# Side-chain swaps in a minibinder against a prevent-host-death protein

The target was a prevent-host-death protein from Bacteroidota.

Target sequence: MNLESLKIDLAKQLFSINEKSVLEQIKSILERKVIVAYSTDGKPLTVRAYNKALEKAEQDVVKGKLTDSVSLRKEVESWKSH

Starting binder sequence: SEALERLLAILKNAPQPKPPPESPLGKEAAEKLVALIERYLKAAGISEEKIEKAKEAVREVIETVPDPKERRIKVLEIILDL

Predicted starting complex, target first:
């Protein structure tokens, strides 16, 4: 069975599922596997991994040194020339 | 302000939502970033009008810019240009 045929088959079966616990398990699988973002080094992230990475970025700033906006603007402009 | 500098530092290192957010999970990731931005802009005392413009600009960047490096640059520029 090719990928597109499998997707269609799964979509049809999803609409026949009437048990909440089964639907919740399917939702959990999608949340663990569906890629919604990429890290700065290019790693694919699920929604759960994305949320954790965003929280970590916020926490790391509290612990780290702030970058003033003038310096960051210069850094951003330098990125464009590459 | 310190709130803006914290936001810029977070955005420099934060994971990037992938465009377009074709699923509810992809839209969830995008809106998490937008909500974080809004929180810090409010803390920085940015006007509600500018905040809403920035939120819409960030949403558009997430939906339309496929290159993750360019997307990060554009999000940072939206905040820097406030």
């Amino acid at each position: 069975m090719n990928l597109e045929s499998l997707k269609i088959d799964l979509a049809k079966q999803l609409f026949s599922i009437n048990e909440k616990s089964v639907l919740e398990q399917i939702k959990s699988i999608l949340e663990r596997k569906v890629i919604v973002a990429y890290s700065t080094d290019g790693k694919p992230l699920t929604v759960r991994a994305y949320n954790k990475a965003l929280e970590k970025a916020e926490q790391d700033v509290v612990k780290g040194k702030l970058t003033d906006s003038v310096s960051l603007r210069k850094e951003v402009e330098s990125w464009k020339s590459h | 302000s310190e709130a803006l500098e914290r936001l810029l530092a977070i955005l420099k290192n934060a994971p990037q939502p992938k465009p377009p957010p074709e699923s509810p999970l992809g839209k969830e990731a995008a809106e998490k970033l937008v909500a974080l931005i809004e929180r810090y802009l409010k803390a920085a005392g940015i006007s509600e009008e500018k905040i809403e413009k920035a939120k819409e600009a960030v949403r558009e960047v997430i939906e339309t810019v496929p290159d993750p490096k360019e997307r990060r640059i554009k999000v940072l520029e939206i905040i820097l240009d406030l």

All structures and binding outcomes here were predicted by computer, and none was measured.

## The edges of the interface

The first design swapped A to L at position 9, in the binder's first helix, and Q to L at position 16, in the following loop. It was about as good a predicted binder as the start, which remained the working design. L9 rested against target V61 just as alanine had. L16 kept the backbone hydrogen bond with target Y38, which needs no particular side chain.

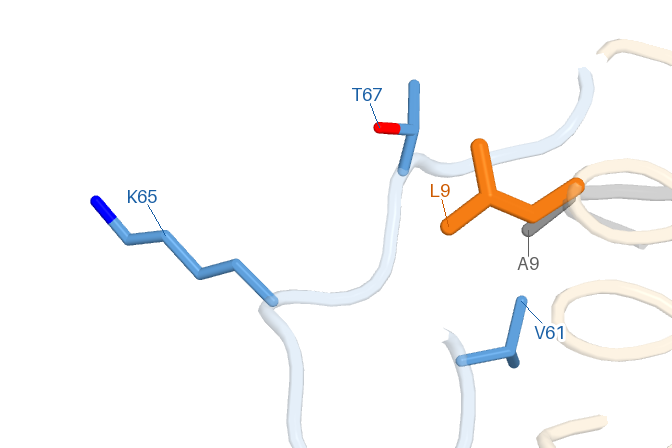
A to L at position 9 with target V61, K65 and T67; in the close-ups, the old side chain is gray, the new one orange and target residues blue. In every panel, a dashed line is a polar contact in that particular model; the text counts only contacts that most of the models share.

Swapping R to T at position 39, in the second helix, left predicted binding essentially unchanged and was not kept. Threonine was too short and lacked the charge to replace the salt bridge with target E58. Binder L36 gained contact with E58 while Y40 lost its packing there. The salt bridge appeared dispensable.

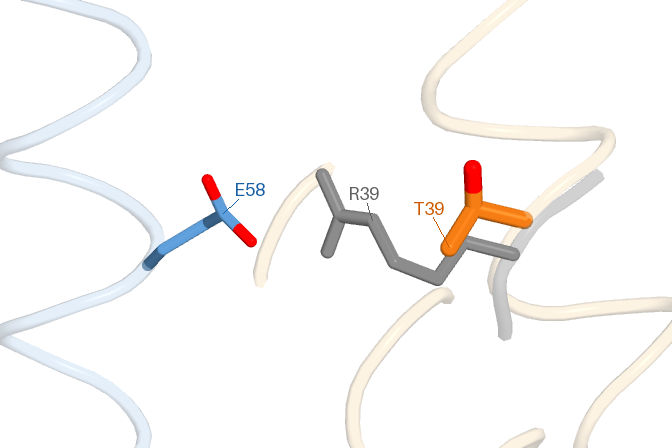
R to T at position 39, with target E58.

## The loop after the first helix

K to W at loop position 18 gave neither a better nor a poorer predicted binder, so lysine stayed. Tryptophan preserved the backbone hydrogen bond with target V36 and the packing against Y38, but gave up packing against I35 and V36. Elsewhere, binder K69 let go of target W79.

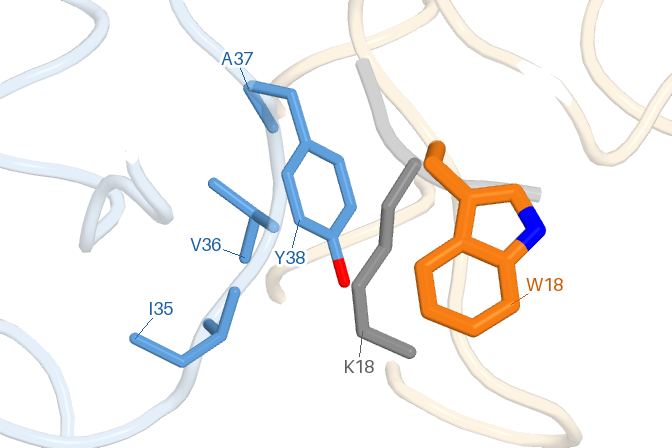
K to W at position 18, with target I35, V36, A37 and Y38.

A to G at position 14 produced a better predicted binder, which became the working design. Alanine had only grazed target T40, L54 and A57. With glycine, the backbones of binder residues 13 and 14 hydrogen-bonded to T40, and P15 reached target L54. Losing the methyl group may have let the loop settle closer, since glycine needs little room and permits more backbone conformations.

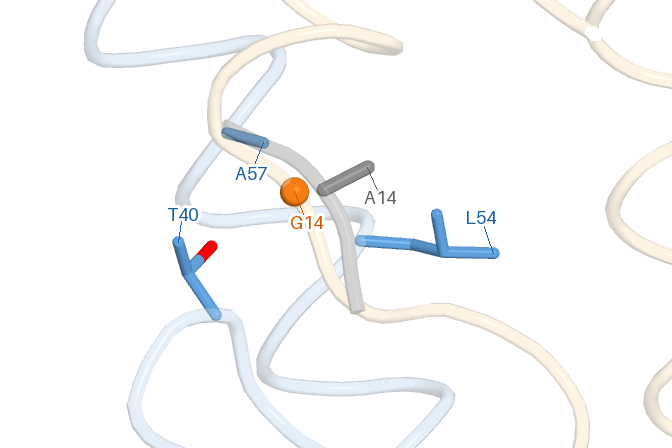
A to G at position 14, with target T40, L54 and A57.

## The first and second helices

With A to Y at position 9, the design was a better predicted binder, and the swap was carried forward. Alanine had made only glancing contact with target V61 and L66. Tyrosine packed against both, extended to D60 and K65, and hydrogen-bonded to D60. Binder E5 also gained a backbone hydrogen bond with target T67, although the loop's bonds to T40 disappeared. A broad ring with a polar tip probably suited this partly greasy, partly charged patch, where leucine in the first design had added no new contact.

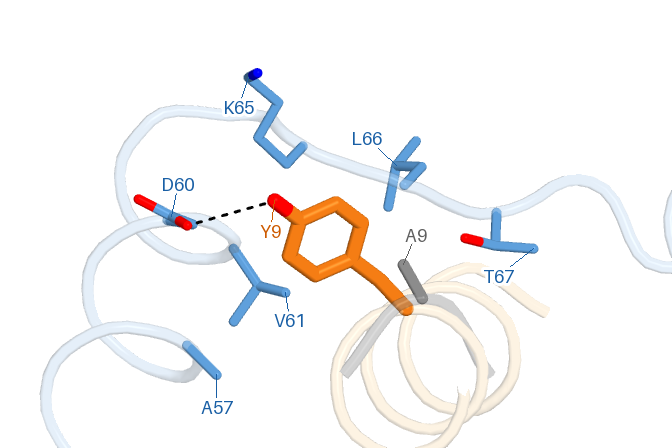
A to Y at position 9, with target D60, V61, K65 and L66 among the residues shown.

Predicted binding held steady after L to F at position 25, in the second helix, and the swap was dropped. Leucine had touched target L30, E31 and V34. Phenylalanine traded E31 for V47, but the more hydrophobic set of contacts brought no evident benefit.

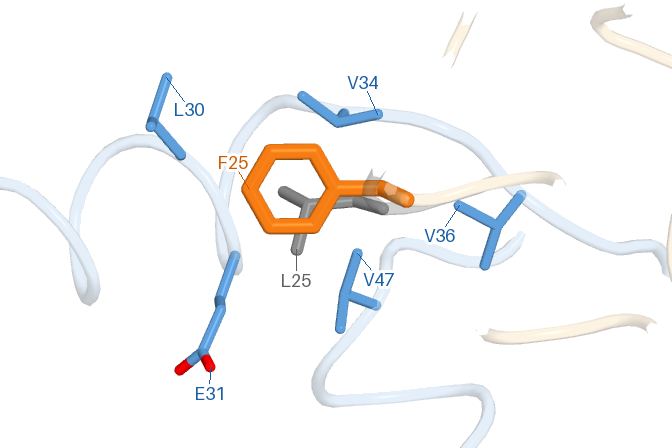
L to F at position 25, with target L30, E31, V34 and V47.

N to F at position 13, at the end of the first helix, yielded a comparable predicted binder and was not retained. Asparagine had merely brushed target T40 and T67. The swap restored a backbone hydrogen bond to T40, suggesting that this bond alone was worth little here.

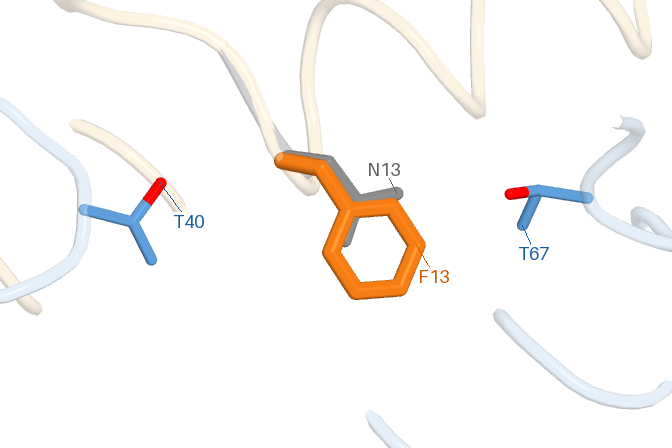
N to F at position 13, with target T40 and T67.

N to S at position 13 likewise made little difference to predicted binding. Serine kept only a faint contact with target T40. The site thus tolerated both a large aromatic and a small polar residue, and asparagine remained.

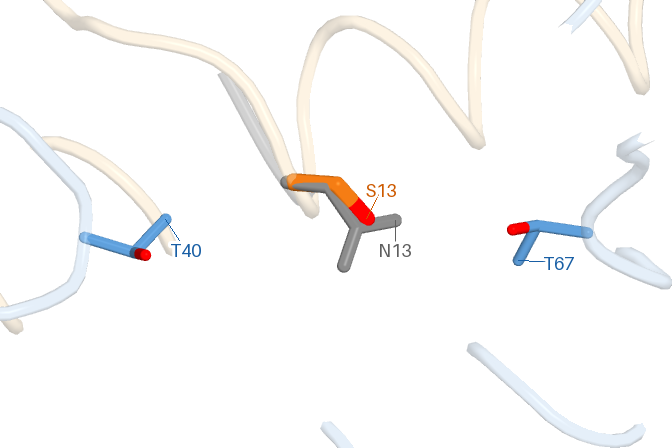
N to S at position 13, with target T40 and T67.

## Contacts with target W79 and Y50

The design with K to I at position 69, in the fourth helix, was an equivalent predicted binder and was set aside. Lysine had lain against target W79 and hydrogen-bonded to its backbone. Isoleucine made no lasting contact, while binder I73 gained packing against target V76. As in the K18 swap, the link from position 69 seemed expendable.

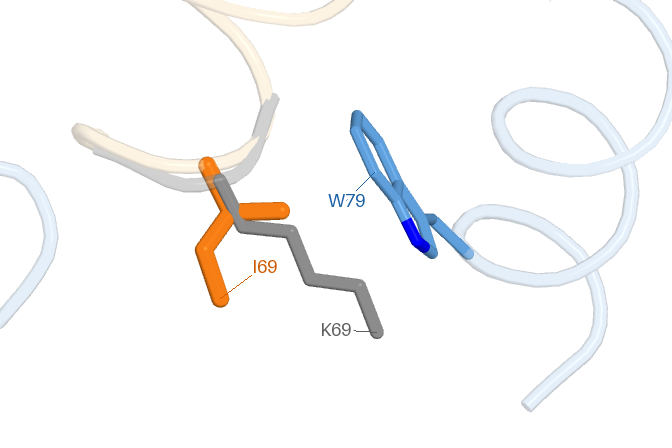
K to I at position 69, with target W79.

A to V at position 29, in the second helix, left predicted binding level, so alanine was retained. Both residues packed against target V36 and Y50. Valine also reached V47 but lost the backbone hydrogen bond to Y50, and these changes may have offset each other.

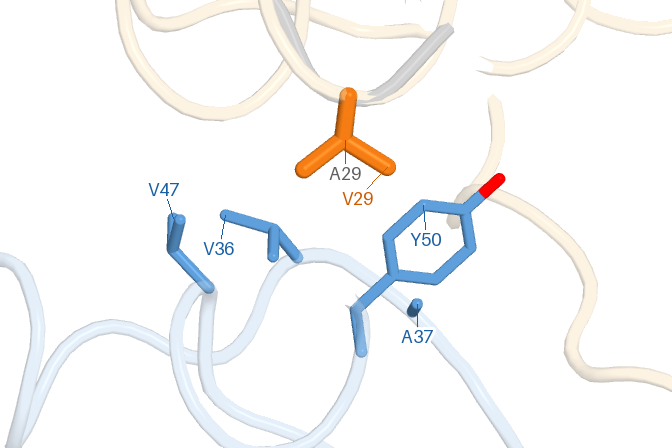
A to V at position 29, with target V36, V47 and Y50.

## The loop and the second helix

A better predicted binder came from pairing Q to L at position 16 with L to E at position 25, and both swaps entered the working design. L16 made the same backbone hydrogen bond with target Y38 as glutamine. E25 gave up target L30 and V34 and lay against E31 and V47, placing a negative charge near that of E31. These contacts did not explain the gain. L16 had appeared earlier in a neutral pair, but neither swap was tested alone, so neither could be credited.

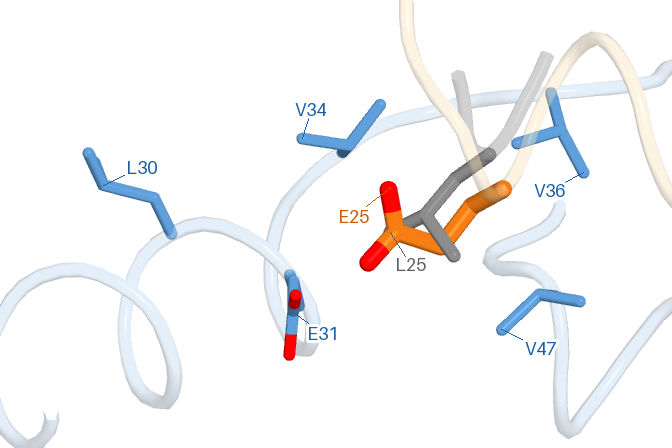
L to E at position 25, with target L30, E31, V34 and V47.

## The segment around target T67

E to I at position 5, in the first helix, made a much poorer predicted binder and was discarded. Glutamate had packed along target L66, T67 and D68, with a backbone hydrogen bond to T67. Isoleucine removed the like-charge pairing with D68 but lost hold of T67. Binder L8 also lost T67, Y9 its hydrogen bond to target D60, and L76 its contact with target L72. Branching close to the backbone may have disturbed the fit of this whole segment.

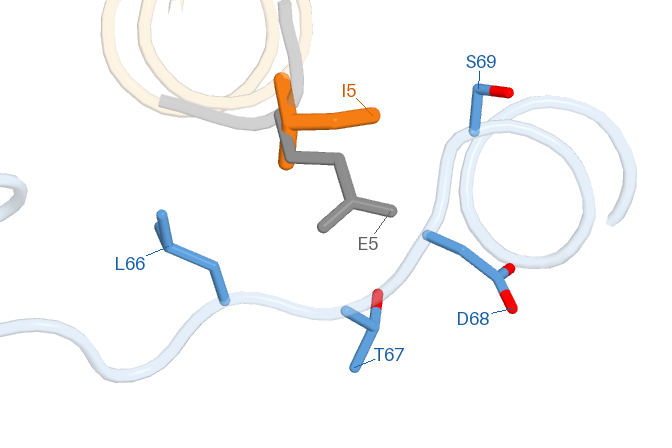
E to I at position 5, with target L66, T67, D68 and S69.

E to K at position 5 gave about as good a predicted binder as the working design, which kept its glutamate. Lysine preserved the packing on target L66 and T67 and the backbone hydrogen bond, though it no longer touched D68. Charge sign apparently mattered less than a flexible side chain that accommodated the backbone pairing.

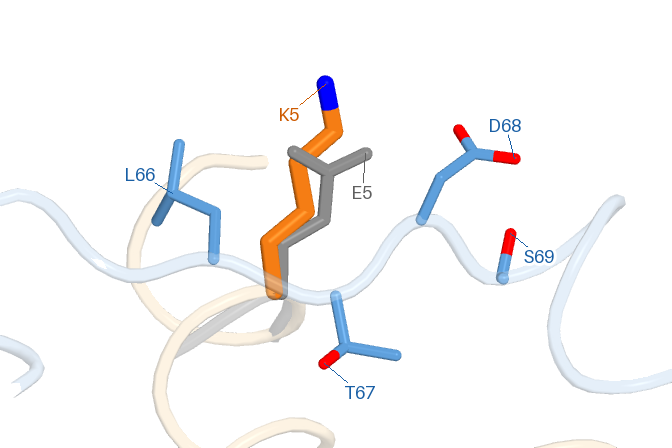
E to K at position 5, with target L66, T67, D68 and S69.

Combining E to L at position 5 with P to Y at loop position 15 resulted in a far poorer predicted binder, and neither swap was kept. L5 retained the backbone bond with target T67. Proline had nestled among target L45, Y50, A53 and L54, whereas tyrosine lost Y50 and L54 and touched S39 instead. Binder L16 lost its backbone bond with target Y38, K32 its contact with Y50, and K69 its bond to W79. A displaced loop was a plausible cause, but a contribution from L5 could not be excluded.

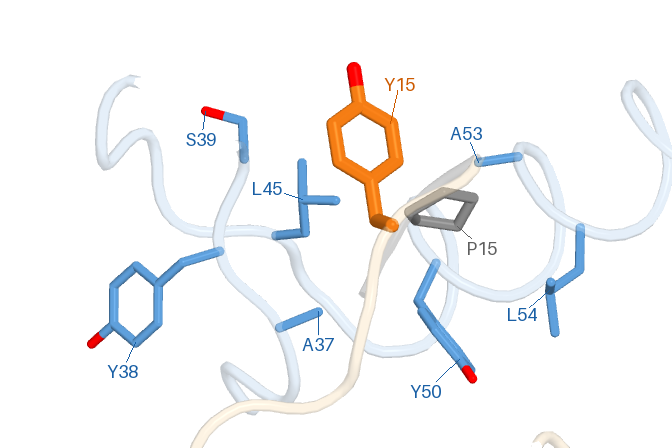
P to Y at position 15, with target S39, L45, Y50, A53 and L54 among the residues shown.

## The second helix and the N-terminus

L to I at position 36, in the second helix, had no appreciable effect on predicted binding and was not adopted. Both isomers packed against target L54 and E58, so the site seemed indifferent to where the side chain branched.

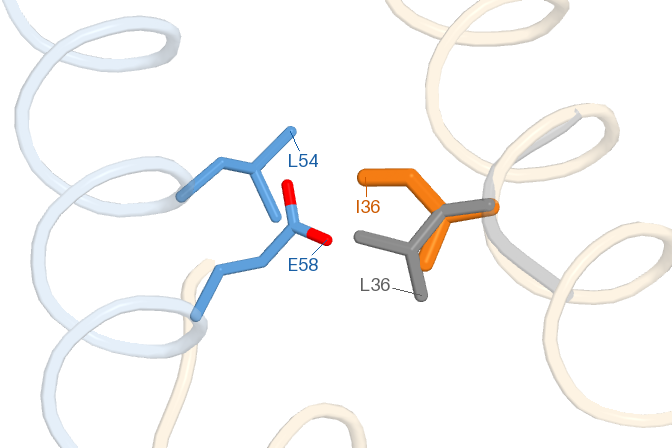
L to I at position 36, with target L54 and E58.

The design carrying L to I at position 4, in the first helix, was a similar predicted binder, and leucine stayed. Neither residue made persistent contact with the target.

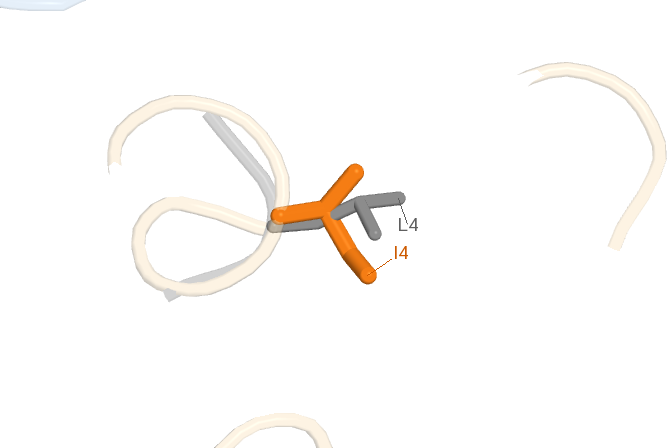
L to I at position 4, with no target residue near enough to be shown.

E to I at position 2 also gave a predicted binder on a par with the working design and was not taken up. Glutamate had rested against target L66, which isoleucine scarcely reached, suggesting that this contact contributed little.

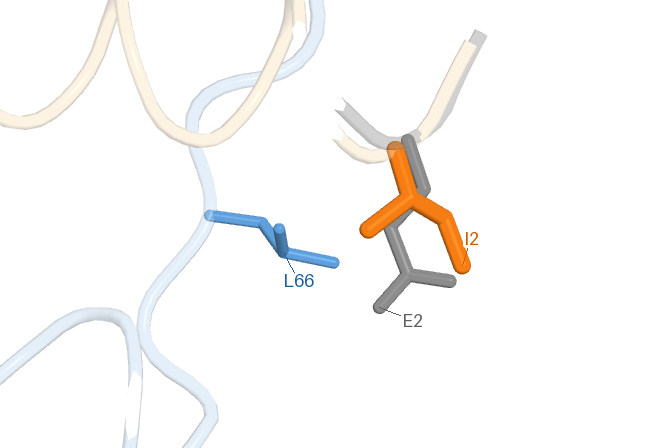
E to I at position 2, with target L66.

## The complex as a whole

The best design carried A to Y at position 9, A to G at position 14, Q to L at position 16 and L to E at position 25. It was a far better predicted binder than the start, with a confidently modelled interface.

Final binder sequence: SEALERLLYILKNGPLPKPPPESPEGKEAAEKLVALIERYLKAAGISEEKIEKAKEAVREVIETVPDPKERRIKVLEIILDL

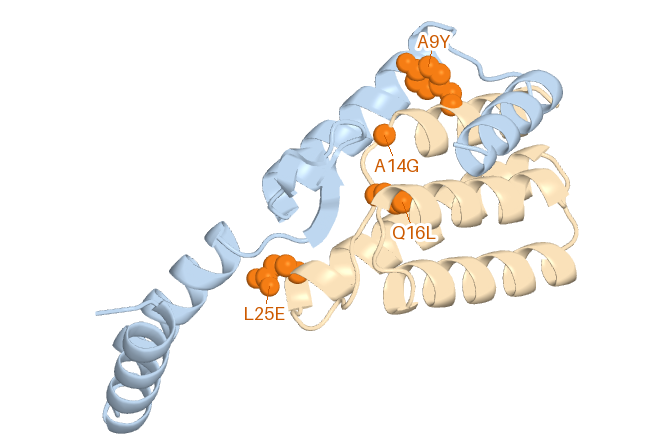
The final complex, with the target in pale blue, the binder in pale orange and the side chains that differ from the start as orange spheres.

The predictions favored an aromatic side chain with a hydrogen-bonding tip at binder position 9, covering target V61 and L66 and reaching D60. They favored glycine over alanine at position 14, and L16 with E25 as a pair. Position 5 accepted long, flexible residues of either charge that preserved the backbone bond to target T67. The loop fitted with compact P15 against target Y50 and L54, and with positions 16 and 18 bonded to the backbone of target Y38 and V36.

Hydrophobic side chains carried much of the remaining modelled interface: small ones at position 29 against target V36 and Y50, and leucine or isoleucine at position 36 against L54. Binder L8, I10, I73, L76 and L80 covered target V61, L72, V76 and W79 between them, although they were never varied. Positions 2, 4, 13, 39 and 69 tolerated the swaps tried. The predictions argued against isoleucine at position 5 and against L5 combined with Y15, each of which broke backbone pairing with the target.